A histidine sits at the end of a short strand in the target, a DUF882 domain-containing protein from Bacillota. Our starting design, a 67-residue minibinder, pairs a strand with that one and rests a helix nearby.

Target sequence: MRQNDIRVSENFMLYEFESPDTHEVIVHQKLIECLQKLRYKYGSTIINSGYRTLEHNKKVGGVADSQHRYGKAVDIHLKSSWTPERLADLAKECGFTGIGLYKTFVHMDIRDTPVRFDNR

Starting binder: RTLREIFDAAAALLEGRGYRAVSLEAVSSSRPNHLRVRVNAVFDGRRVRRQVLVEIRDGRLNARQIQ

Here is the predicted structure of the unmutated complex.
Amino acid sequence: MRQNDIRVSENFMLYEFESPDTHEVIVHQKLIECLQKLRYKYGSTIINSGYRTLEHNKKVGGVADSQHRYGKAVDIHLKSSWTPERLADLAKECGFTGIGLYKTFVHMDIRDTPVRFDNR
Amino acid sequence: RTLREIFDAAAALLEGRGYRAVSLEAVSSSRPNHLRVRVNAVFDGRRVRRQVLVEIRDGRLNARQIQ
């Protein structure tokens, strides 16, 4: 039986958010709600990264206080028919407050103070 | 939708015991078909943190306070 084989919304399973090193996961209801709203408009949605343990966050070069460490963030794969700006605008519409543009994905989180940043 | 049901079960259990649930987060469990729900709550005018273990079996939810 697969770890975290638990449905958390219409289109998402808990294991899609796990840290790959330990299979541990933390998620917040607001994260799932915002992501499900996004899924309705974006279509097929691939989570490149969700919850990260401290050690995994270090390994992938995340900042020490990354929202991924608290189960408040997802990196969403950018489909070729979308621009990063279009996906970022959709994320804001869906309730995400921290939004980062990358070449191949958009970082989205539910931090308290809104920010948009560009790391392309 | 499904996480909302899990959170509702955890909150209902604690509210029946005199807590007012303020915020909830889901945490993975090593047990299959289980999810730990961490609840920040108010009890007797004080902020407390509690945990509820929710089992998902045959479309039913069974909640048990574990902290």

All structures and outcomes here are computed, with nothing measured at the bench. Each substitution is made in the current lead, the best binder so far.

## Design 1: Ser28Ala

Problem: Binder Ser28, on the first strand, pairs backbones with target Val25, touches it, and hydrogen-bonds to its backbone through the side chain. Would Ser28Ala hurt binding?

Solution: Yes, predicted binding suffers badly, and the start remains the lead. The binder can no longer be placed reliably, perhaps because the hydroxyl anchors its strand.

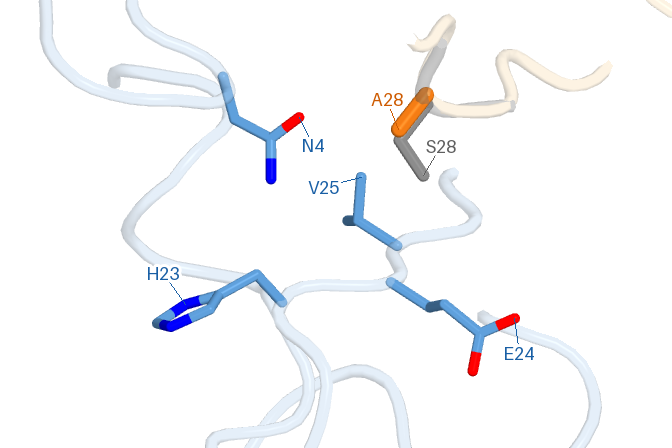
Ser28Ala near target Asn4, His23, Glu24 and Val25, with the old side chain gray, the new one orange and target residues blue. Here and below, any dashes link polar atoms that lie close in one sampled model; the discussion ignores those that don't recur across predictions.

## Design 2: Ala26Val

Problem: On the same strand, binder Ala26 shares a backbone hydrogen bond with target Val27. Does Ala26Val hold on more tightly?

Solution: Seemingly not; its modelled grip loosens, so alanine stays. Valine keeps the bond and leans on target Val27, while binder Leu24 gains a backbone bond to target Gln29. These gains leave the decline unexplained.

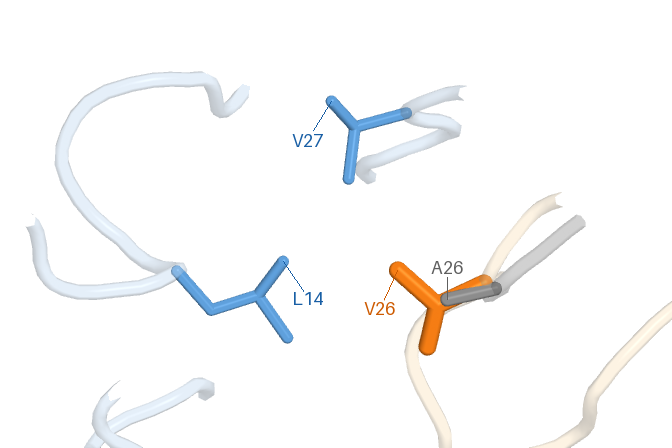
Ala26Val with target Leu14 and Val27.

## Design 3: Ile56Leu

Problem: Binder Ile56, on the third strand, rests against target Ile6. Ile56Leu would impair recognition. True?

Solution: Not true; predicted recognition improves, making this the current lead. Leu56 has no lasting target contact. Binder Leu3 moves its backbone bond from target Val8 to Arg7 and leaves target Ile32, binder Leu24 pairs with target Gln29, and binder Glu25 loses its hydrogen bond to target His28. The benefit may come from this resettling.

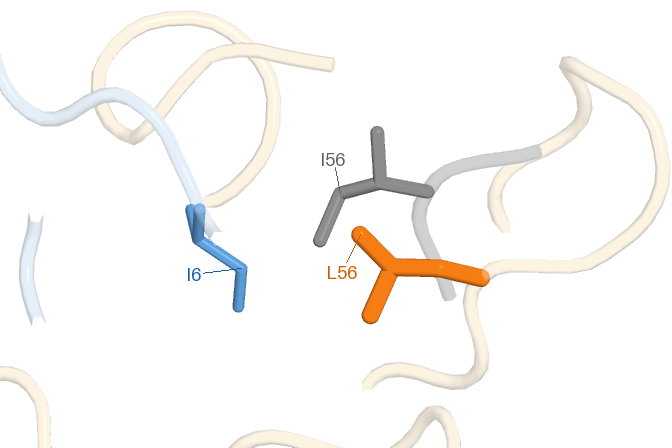
Ile56Leu with target Ile6.

## Design 4: Leu35Met

Problem: Binder Leu35, on the second strand, touches target Ile6. With Leu35Met, would binding suffer?

Solution: No, computed binding improves, and the substitution is kept. Methionine only grazes target Ile6 and Leu14. Its flexible chain may suit this hydrophobic patch, though such light contacts explain little.

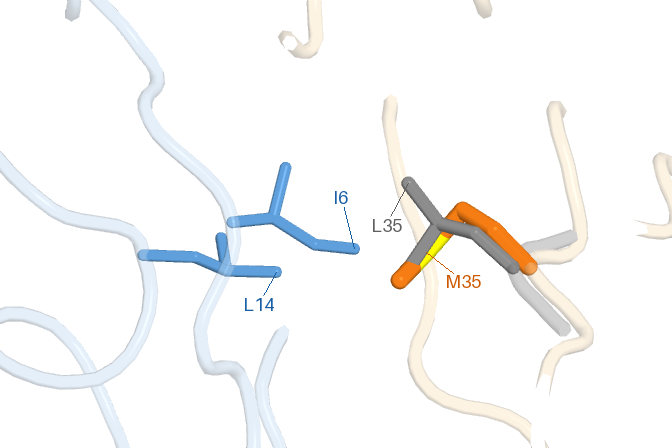
Leu35Met with target Ile6 and Leu14.

## Design 5: Leu3Met

Problem: Leu3, in the binder's helix, bonds to the backbone of target Arg7 and lies against Val8. Does Leu3Met grip more tightly?

Solution: Seemingly not; its predicted grip loosens sharply, so leucine stays. Methionine touches target Val8 and Ile32 but loses the Arg7 bond, and binder Ile6 parts from target Ile6. Although binder Glu25 gains contacts with target Ile26 and His28, the longer side chain may unseat the helix.

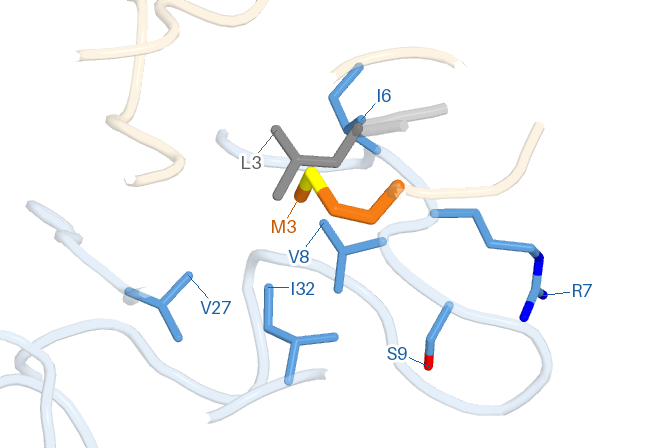
Leu3Met among target Ile6, Arg7, Val8 and Ile32.

## Design 6: Ser28Ala

Problem: Binder Ser28 still hydrogen-bonds to target Val25. With Leu56 and Met35 now present, Ser28Ala would impair recognition. True?

Solution: True, modelled recognition is again severely impaired, and serine stays. No dependable arrangement emerges, strengthening the suspicion that the hydroxyl matters.

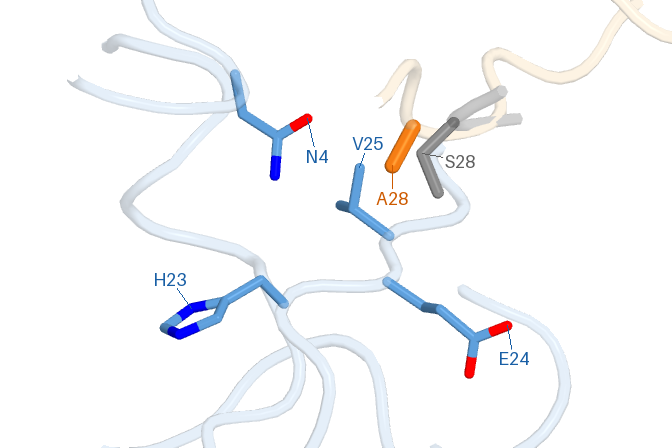
Ser28Ala with target Asn4, His23, Glu24 and Val25.

## Design 7: Ser28Asn

Problem: Ser28Asn puts a larger polar group where the binder's serine meets target Val25. Would binding suffer?

Solution: Yes, predicted binding weakens, and the lead stands. Asparagine retains the Val25 interactions, bonds to the backbone of target His23 and touches Glu24. Hydrogen bonding may explain why it does less harm than alanine, while its bulk may fit less well than serine.

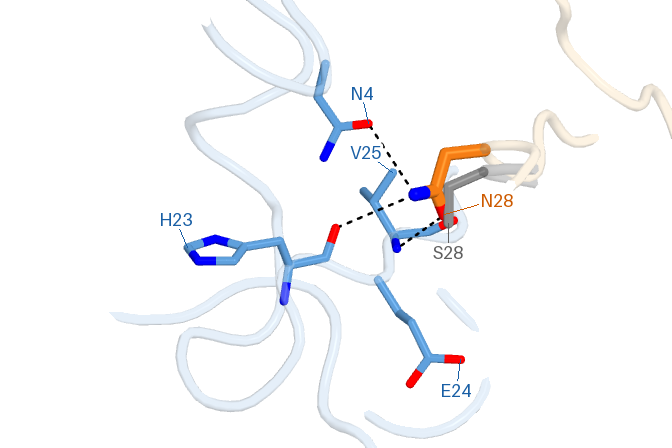
Ser28Asn with target Asn4, His23, Glu24 and Val25.

## Design 8: Leu24Phe

Problem: Binder Leu24, on the first strand, meets target Gln29 through a backbone bond. Does Leu24Phe hold on more tightly?

Solution: Seemingly not; its computed grip stays similar, and leucine remains. Phenylalanine makes the same bond, and its ring apparently adds nothing.

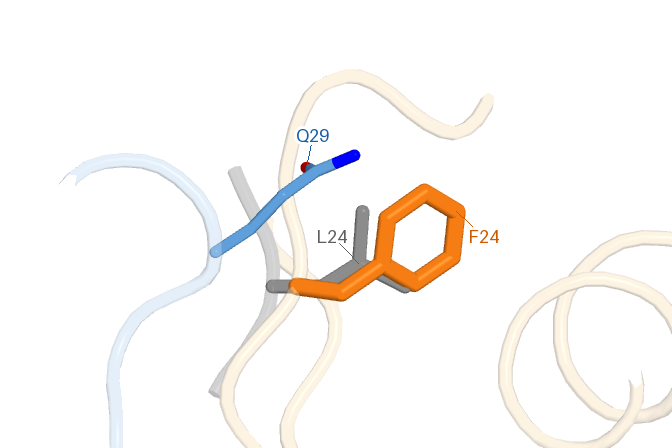
Leu24Phe with target Gln29.

## Design 9: Glu25Arg

Problem: Binder Glu25 lies against target His28, the histidine ending the strand. The charge reversal Glu25Arg would impair recognition. True?

Solution: True, predicted recognition falls steeply, so glutamate stays. Arginine touches target Ile26 and His28, binder Val27 loses target Ile26, and binder Met35 settles against target Ile6. An acidic group probably suits the histidine's surroundings better than a long, positive one.

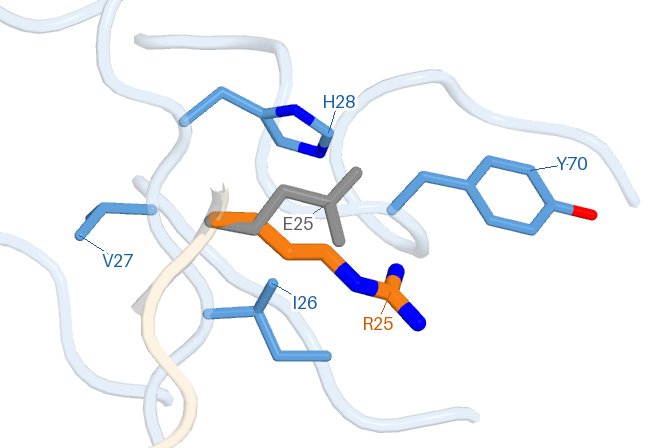
Glu25Arg with target Ile26, Val27, His28 and Tyr70.

## Design 10: Leu24Met

Problem: Binder Leu24 still pairs backbones with target Gln29. If Leu24Met were made, would binding suffer?

Solution: No, it is expected to hold steady, leaving the lead unchanged. Methionine keeps the pairing and adds a bond from its own backbone to Gln29. Neither needs a particular side chain, which may explain the tolerance for hydrophobic swaps.

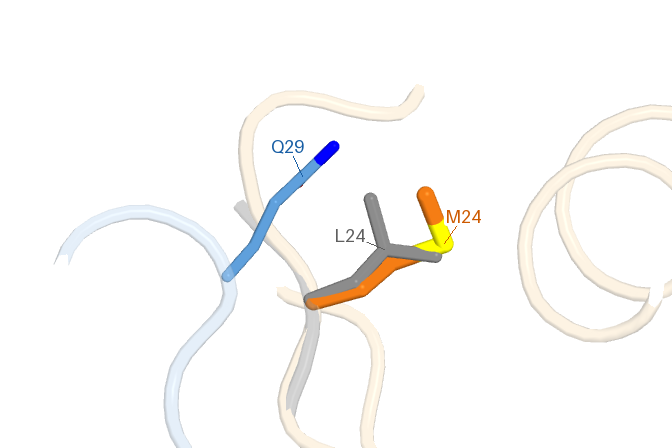
Leu24Met with target Gln29.

## Design 11: Phe7Leu

Problem: Phe7, in the binder's helix, presses against target Gln29. Does Phe7Leu grip more tightly?

Solution: Seemingly not; its modelled grip is far looser, and phenylalanine stays. Leucine still reaches Gln29, but binder Leu24 loses its bond there and binder Ile6 leaves target Ile6. Binder Leu3 reverts to its starting contacts, and binder Met35 meets target Leu14. The broad ring may help position helix and strand together.

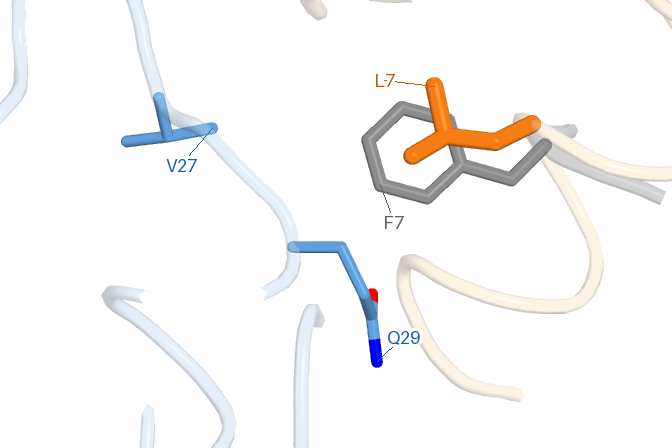
Phe7Leu with target Val27 and Gln29.

## Design 12: Leu24Arg

Problem: Leu24Arg adds a positive charge where the binder's backbone pairs with target Gln29. This would impair recognition. True?

Solution: True, computed recognition declines, so leucine stays. Arginine keeps the pairing and adds packing and a hydrogen bond with Gln29, while binder Glu25 bonds to target His28. Drawing a charged group partly out of water may cost more than these contacts repay.

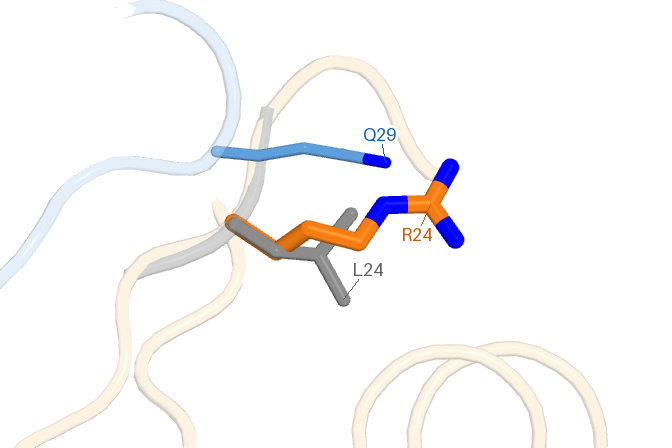
Leu24Arg with target Gln29.

## Design 13: Pro32Leu

Problem: Pro32, in a binder loop, has no consistent contact with the target. Would Pro32Leu hurt binding?

Solution: No, predicted binding improves, giving a new lead. Leucine reaches target Met1 and Gln3, and the binder shifts. Binder Glu25 leaves target His28 to binder Ala26 and takes over the backbone bond to target Gln29. Binder Leu24 now rests against Gln29, while binder Phe7 lets go. Both the added reach and a freer loop may contribute.

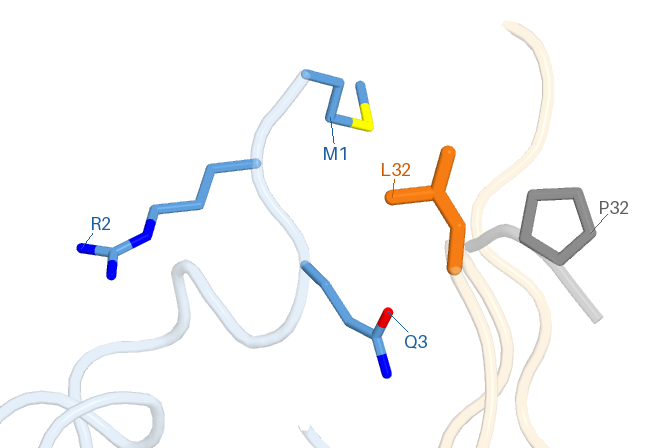
Pro32Leu with target Met1, Arg2 and Gln3.

## Design 14: Glu25His

Problem: Binder Glu25 now pairs backbones with target Gln29. Does Glu25His hold on more tightly?

Solution: Seemingly not; its computed grip weakens greatly, and glutamate stays. Histidine touches target Ile26 and His28, the Gln29 bond returns to binder Leu24, and binder Ala26 pairs with target Val27. The strand appears to slip back. As with arginine, losing the negative charge may be responsible.

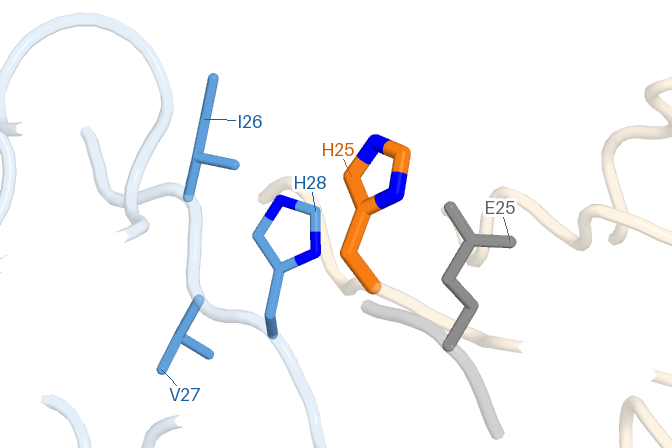
Glu25His with target Ile26, Val27 and His28.

## Design 15: Leu32Met

Problem: Binder Leu32 sits against target Met1 and Gln3. Leu32Met would impair recognition. True?

Solution: True, modelled recognition drops heavily, so leucine stays. Methionine keeps only target Met1, and the binder moves. Binder Phe7 and Leu24 resume their earlier contacts with target Gln29, while binder Arg1 loses target Ile6 and Arg7. Touching target Gln3 may help secure the newer arrangement.

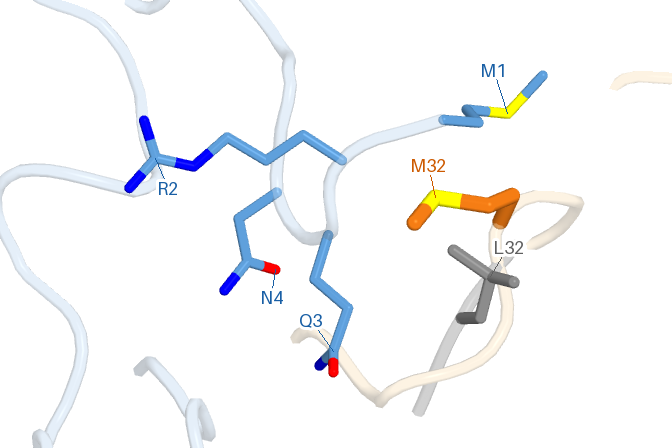
Leu32Met with target Met1, Arg2, Gln3 and Asn4.

## Design 16: Arg1Met

Problem: Arg1, at the binder's tip, touches target Ile6 and pairs backbones with target Arg7. With Arg1Met, would binding suffer?

Solution: No, predicted binding improves, and this becomes the current lead. Methionine keeps just the backbone bond, and binder Met35 loses target Leu14. The contacts do not explain the gain, but removing a positive charge near target Arg7 may ease repulsion.

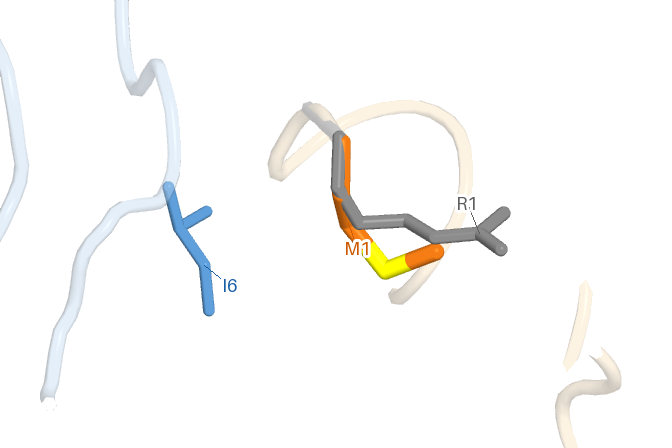
Arg1Met with target Ile6.

## Design 17: Leu32Arg

Problem: Binder Leu32 still contacts target Met1 and Gln3. Does Leu32Arg grip more tightly?

Solution: Seemingly not; its expected grip is similar, and leucine remains. Arginine hydrogen-bonds to the backbone of target Met1 and touches Gln3, while binder Met35 regains target Leu14. Preserving the Gln3 contact may be why arginine is tolerated where methionine is not.

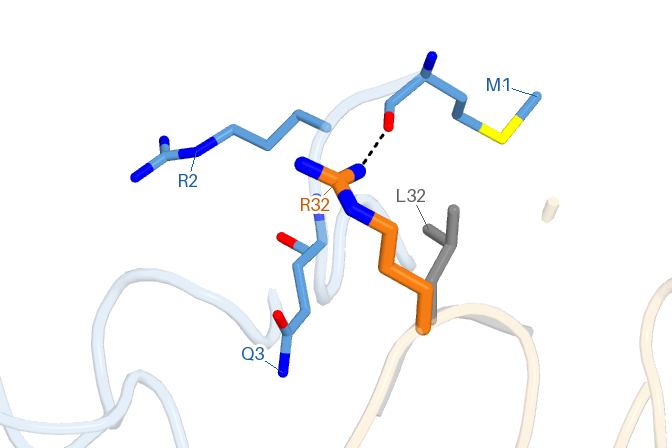
Leu32Arg with target Met1, Arg2 and Gln3.

## What this target wants

The best design overall is design 16, carrying Arg1Met, Pro32Leu, Leu35Met and Ile56Leu. It has a confidently modelled interface and is predicted to bind far better than the start.

Final binder: MTLREIFDAAAALLEGRGYRAVSLEAVSSSRLNHMRVRVNAVFDGRRVRRQVLVELRDGRLNARQIQ

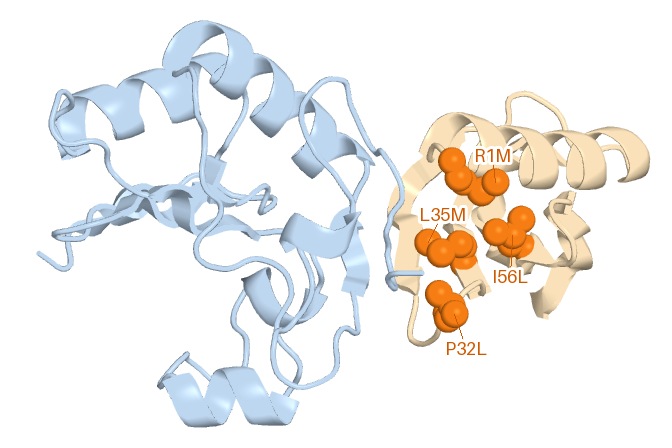
The final complex, with the target pale blue, the binder pale orange and side chains that differ from the start as orange spheres.

The predictions favor an interface built on backbone pairing. Binder Glu25, Val27 and Ser29 pair with target Gln29, Val27 and Val25 respectively, while binder Met1 and Leu3 bond to target Arg7. Around these, binder Leu3 covers target Val8, binder Ile6 and Met35 meet target Ile6, and binder Ala26 sits against target His28.

On the binder, they favor methionine at 1 and 35, leucine at 3 and 56, glutamate at 25, and a residue at 32 that reaches target Gln3, such as leucine or arginine. Designs tested before the binder shifted also favor phenylalanine at 7, a hydrophobic residue at 24, small alanine at 26 and serine's hydroxyl at 28.

They argue against arginine at binder positions 1, 24 and 25, histidine at 25, and methionine at 3 or 32. They also caution against chasing extra contacts, since several substitutions add them and still weaken predicted binding.